Engineer: The target is a GNAT family acetyltransferase from an unclassified Mesorhizobium. Its sequence: MQFGVPDAMAFIGRSGYVPAGCLAFDRFGDDTVELHKFFVDASFRGQGVGRALMSAALAEIEKGSARMVLIHTTFYMKSAVAVYEAFGFSPCAPFRATPAHVRHTDVFLSRAIKGG

The starting design, a 78-residue minibinder: GPPSSRPEGVDLSDPRASADIEALERRILRAGKPEIEASVRELPEFRGASDAEVSAKASQMIRRHLAKPISSASPGVD

Predicted structure:
């Protein structure tokens, strides 16, 4: 447990009272956290929900001791790529094994915390 | 809608929060199925596939994603 920061947390983004998206994270290793479940409803795209979710998650992660943020996604999740790029994520080496028959759809990204 | 769009933070160790996120994930992934179908059509193994085959693959991908836990228990926390 990190003081002031849960080991696993999520954010819910809303348009008015309507839940429009989410983003979760948990501890991956001693100095790393992994993002999960980043989804924005297509009918709410273009309203800044994805950027607000990412900004909130990174701000919360900054409160802890993590130095690296990891993403394991798939090429199917194309709408999220612009948000990842805008927040400084870039391709990285795989950080978990995946079955060979689905590996061609895997996307691994990372971002440093203390370098921006 | 109302003026606030600031995200609400929830602790995933709370089962109600986890259930709320899973319900939202289900809704968003199912509503986004056409975008997933478009991505399936980009796969070489789906070149020439019927609409029904593409739809079935997209549904399978959605079901597999929904079967994954939102968060695994970390040692010493949950």

Where does it sit?

Analyst: Across several target strands and their neighbouring loops and helices. All structures and outcomes here are computed, and none is measured.

Engineer: Each round makes swaps in the baseline, the best binder so far. Is the I28L, V40E, P69D variant predicted to be stronger or weaker than the start?

Analyst: Far weaker. In the baseline's first helix, I28 contacts target F39, V40 and D41, and binder V40 meets target Y76; loop residue P69 grazes target K37. A charge beside Y76 may be costly, but the variant has no reliable pose to inspect.

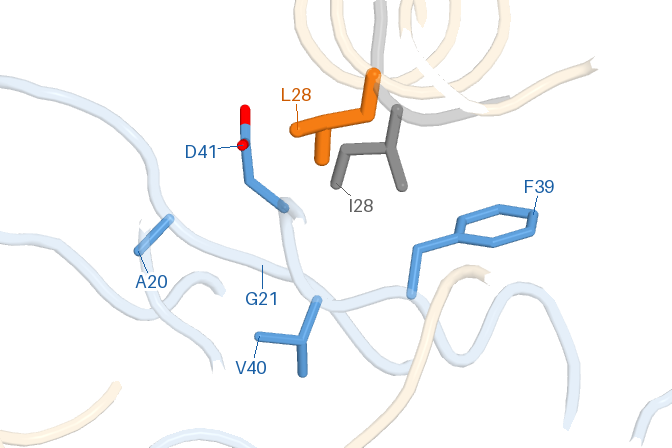
I28L near target F39, V40 and D41, with the old side chain gray, the new one orange and target residues blue. Dashes in these pictures mark polar contacts in a single prediction; the description keeps to bonds found in a majority of the models.

Engineer: Does G9R strengthen the binder's hold?

Analyst: No, predicted binding stays roughly where it was. On the binder's strand, arginine adds packing against target M9 and F11 and a salt bridge to E60. Binder L12 loses its backbone hydrogen bond to target A8, perhaps offsetting that.

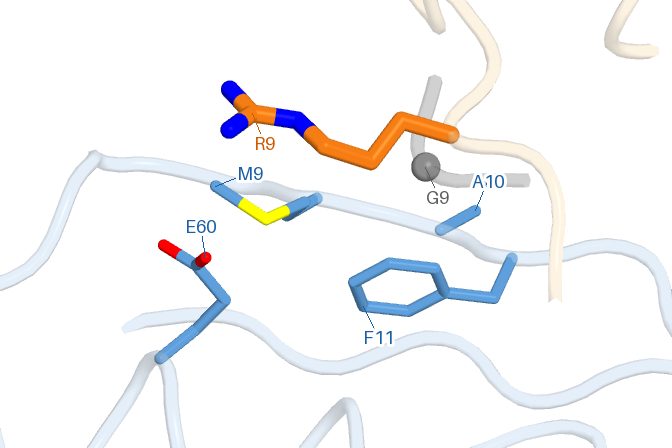
G9R beside target M9, F11 and E60.

Engineer: Do P7A, R27K and S71E improve recognition?

Analyst: No, predicted recognition worsens. In the N-terminal loop, alanine loses proline's contact with target F11. Lysine keeps the salt bridge to target D41 but drops the hydrogen bond to P19, and E71 loses serine's bond to target D26. Any of these could contribute.

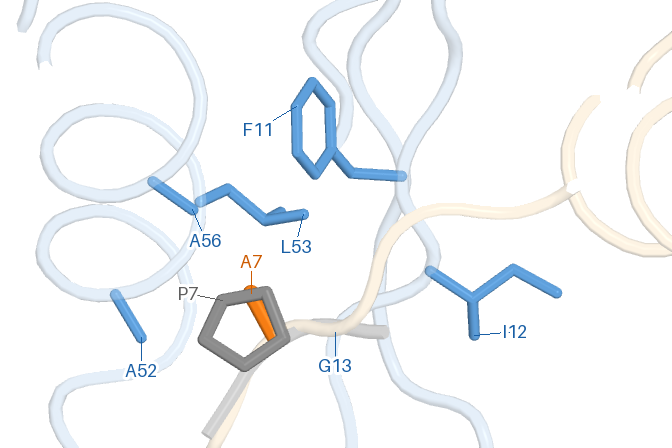
P7A beside target F11, A52, L53 and A56.

Engineer: Would P2I, D11V and I70N help or hurt?

Analyst: Hurt, by prediction. Loop residue 70 trades packing on target K37 for contact and a backbone hydrogen bond with H36. Binder V11 loses contact with target P6, while I2 only brushes the surface. The pose shifts, so the cause is unclear.

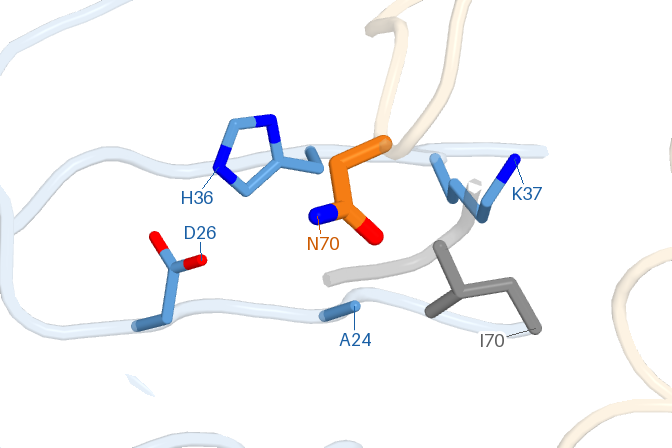
I70N near target H36 and K37.

Engineer: Where does the L12W, I21S, M61V variant stand?

Analyst: Far behind the baseline in predicted binding, with no dependable pose. Originally, binder L12 lies against target A8, M9 and A10, I21 against target A10, I12 and C22, and M61 against target Y76. Tryptophan may crowd its site, and serine removes hydrophobic surface, but neither is isolated.

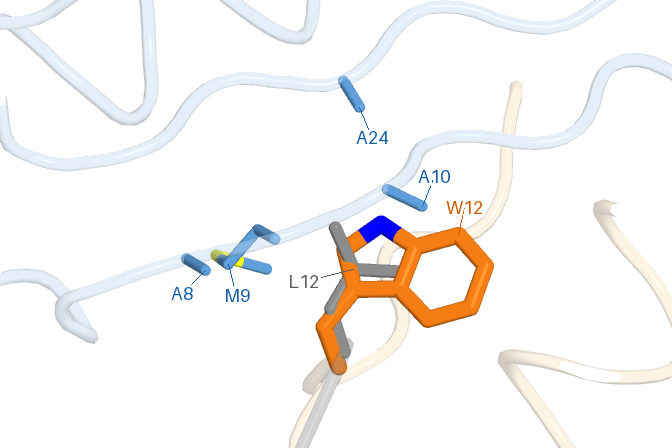
L12W beside target A8, M9, A10 and A24.

Engineer: Are E25Q, E35I and S74Q expected to enhance or reduce affinity?

Analyst: Expected to reduce it. The first helix loses two salt bridges, E25 to target K37 and E35 to target R45. Glutamine preserves the packing at 25 and S74 has little contact to lose, so missing charge is a plausible cause.

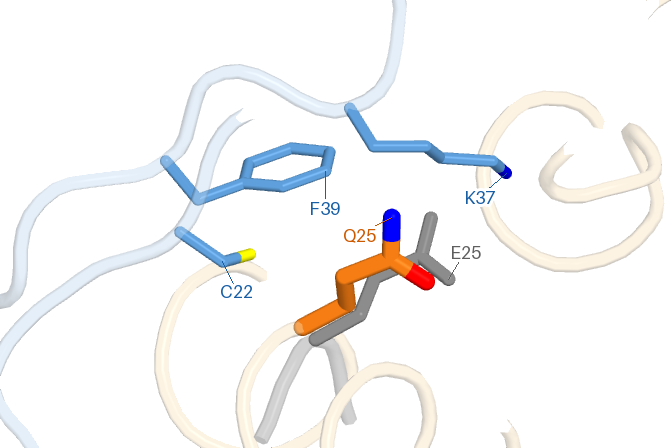
E25Q beside target K37 and F39.

Engineer: Do R6M, R27V and S39M make a stronger binder or a weaker one?

Analyst: A much weaker one, as modelled. Valine touches target P19 but cannot reproduce arginine's hydrogen bond there or its salt bridge to target D41, and the pose shifts. Position 6 still lacks steady contact and 39 still meets target Y76, making R27V the likeliest suspect.

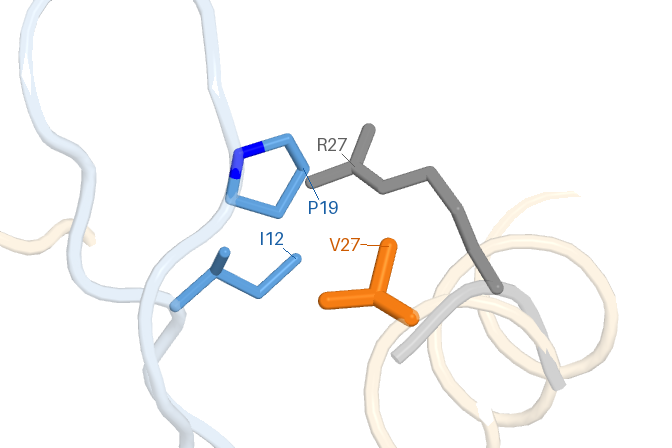
R27V near target I12 and P19, with the old binder laid onto the new pose.

Engineer: Do P2Q, E35Y and E45T tighten binding?

Analyst: No, predicted binding weakens. Tyrosine exchanges the salt bridge to target R45 for packing on A42, and threonine loses the hydrogen bond to target H104. Position 2 remains free, while binder I21 and L24 lose some packing.

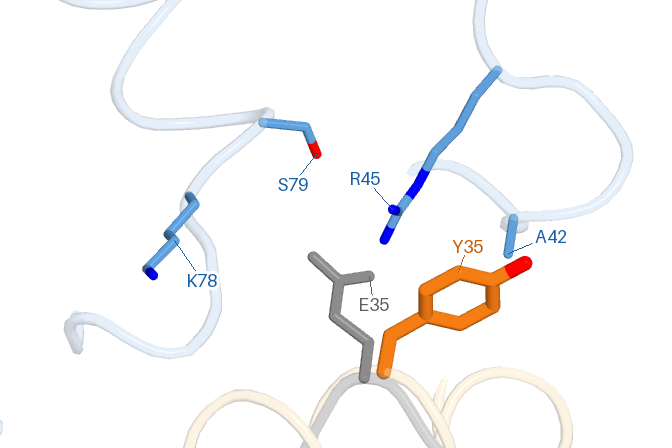
E35Y near target A42 and R45.

Engineer: Does K68E improve recognition?

Analyst: No, predicted recognition is essentially unaffected. This loop residue keeps its backbone hydrogen bond with target K37, which may explain why reversing the charge matters little.

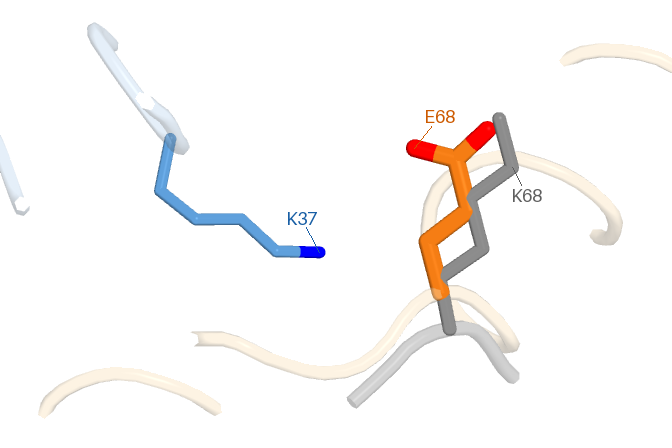
K68E beside target K37.

Engineer: Would L24R, L29K and E42A help or hurt the interaction?

Analyst: They are predicted to hurt. All sit in the first helix. Arginine gives up leucine's packing on target G21 and C22, though it reaches F39. Lysine still meets target F39, and alanine loses the salt bridge to target K78. The largely nonpolar patch probably suits leucines better than charges.

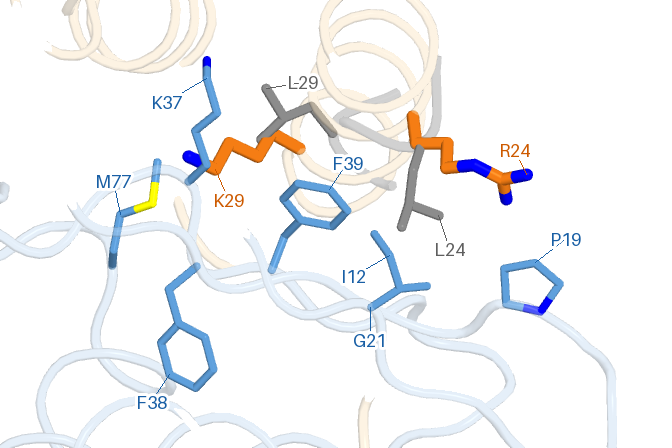
L24R and L29K near target P19, G21 and F39.

Engineer: Where does I28S stand against the baseline?

Analyst: Ahead in predicted binding, so it is carried forward. Serine keeps contact with target F39 and replaces packing on target V40 and D41 with a hydrogen bond to the V40 backbone. The pose shifts, and binder P3 reaches target F44 and V49. A small hydroxyl side chain may let the helix settle while satisfying a polar backbone group.

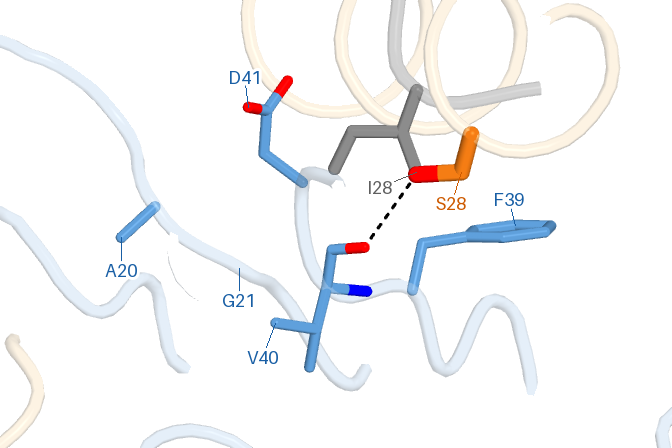
I28S beside target F39, V40 and D41.

Engineer: Is P7F expected to enhance or reduce affinity?

Analyst: Expected to do neither. Phenylalanine keeps proline's contacts with target F11, A52, L53 and A56 and adds G13. Proline apparently covers this hydrophobic patch well enough.

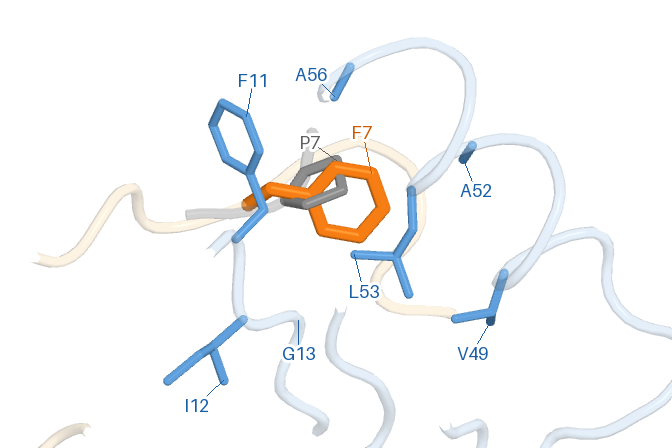
P7F among target F11, G13, A52, L53 and A56.

Engineer: Is the P7S, G9I, S28F variant stronger or weaker?

Analyst: Weaker, by prediction. At 7, serine retains only target L53. At 28, phenylalanine reaches target M77 but forfeits the hydrogen bond to V40, and the pose moves. Isoleucine's new packing on target M9 and F11 seemingly cannot compensate.

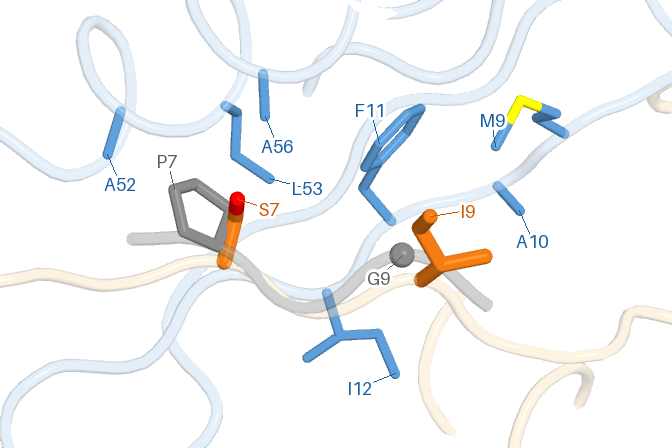
P7S and G9I near target M9, F11 and L53.

Engineer: Does L12I strengthen the hold?

Analyst: No, modelled binding stays about level. Both isomers rest against target A8, M9 and A10, suggesting that this loop position accepts either branching pattern.

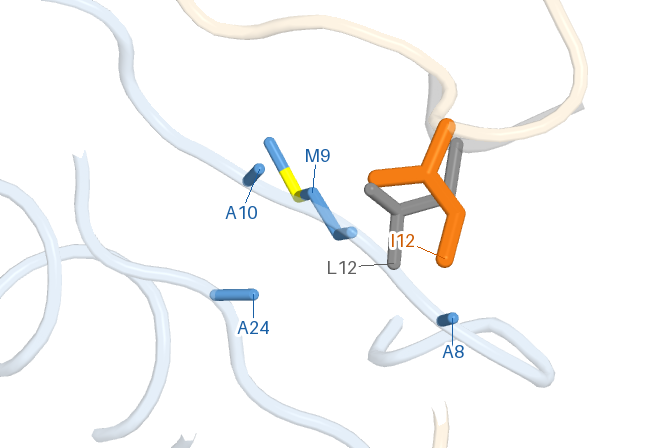
L12I beside target A8, M9 and A10.

Engineer: Do S5I, G9L and M61V improve recognition?

Analyst: Yes, predicted recognition improves, and all three join the baseline. Where serine and glycine only skim the surface, I5 packs against target G13, S15 and V49, and L9 against target M9, F11, F25 and E60. In the second helix, V61 keeps target Y76 but loses F75. Added hydrophobic burial is a plausible reason, though no single swap can take the credit.

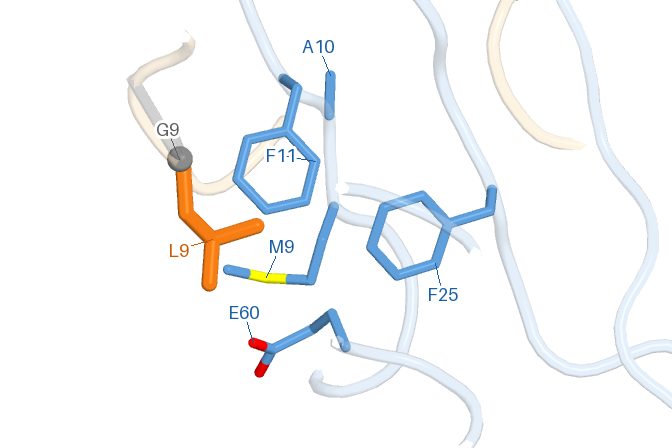
G9L among target M9, F11, F25 and E60.

Engineer: Would L12M, E25Y and S28Y help or hurt?

Analyst: Hurt badly, according to the prediction. The tyrosines remove the salt bridge to target K37 and the hydrogen bond to target V40, and the pose shifts. Methionine extends to target A24 and K37, but extra contacts apparently do not replace those polar pairings.

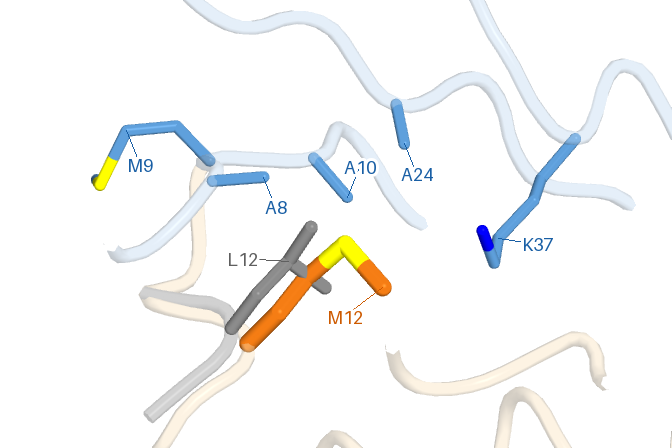
L12M near target A8, M9, A10, A24 and K37.

Engineer: Where does H65M stand?

Analyst: Level with the baseline in predicted binding. In the second helix, methionine keeps histidine's contact with target M77 and adds Y76. The contacts do not explain why that brings no gain.

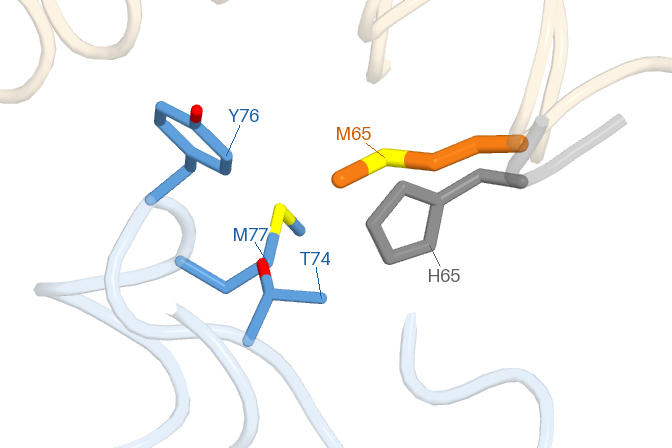
H65M beside target Y76 and M77.

Engineer: Which design ranks highest overall?

Analyst: The one carrying S5I, G9L, I28S and M61V, predicted to bind far better than the start: GPPSIRPELVDLSDPRASADIEALERRSLRAGKPEIEASVRELPEFRGASDAEVSAKASQVIRRHLAKPISSASPGVD

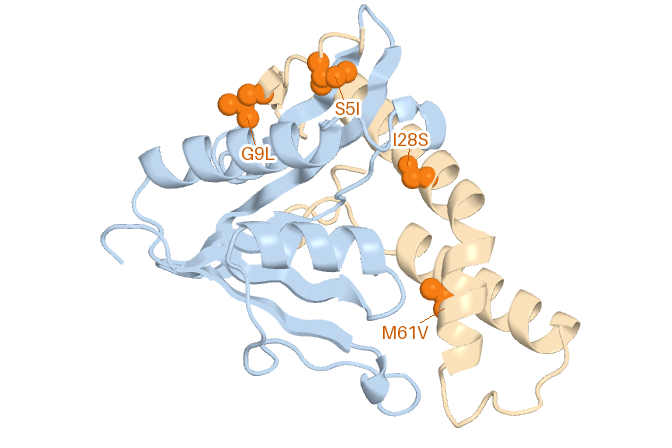
The whole final complex, with the target pale blue, the binder pale orange and side chains that differ from the start as orange spheres.

Engineer: What does this target want from a binder?

Analyst: The predictions favor a short strand whose E8 and V10 pair backbones with target I12 and A10, supported by nonpolar side chains: isoleucine at 5, proline or phenylalanine at 7, leucine at 9, and leucine or isoleucine at 12.

Along the first helix, they favor hydrophobic I21, L24 and L29 over the surface around target C22 and F39, with a small serine at 28 bonding to the target's backbone. Binder I36, V40, L43 and V61 surround target Y76. Salt bridges join E25 to target K37, R27 to target D41 and E42 to target K78.

They disfavor aromatic bulk at 28, small replacements at 7, polar or charged residues at 21, 24 and 40, and losing those salt bridges. These cautions come from combined swaps, so each is less certain than the predicted gain from serine at 28.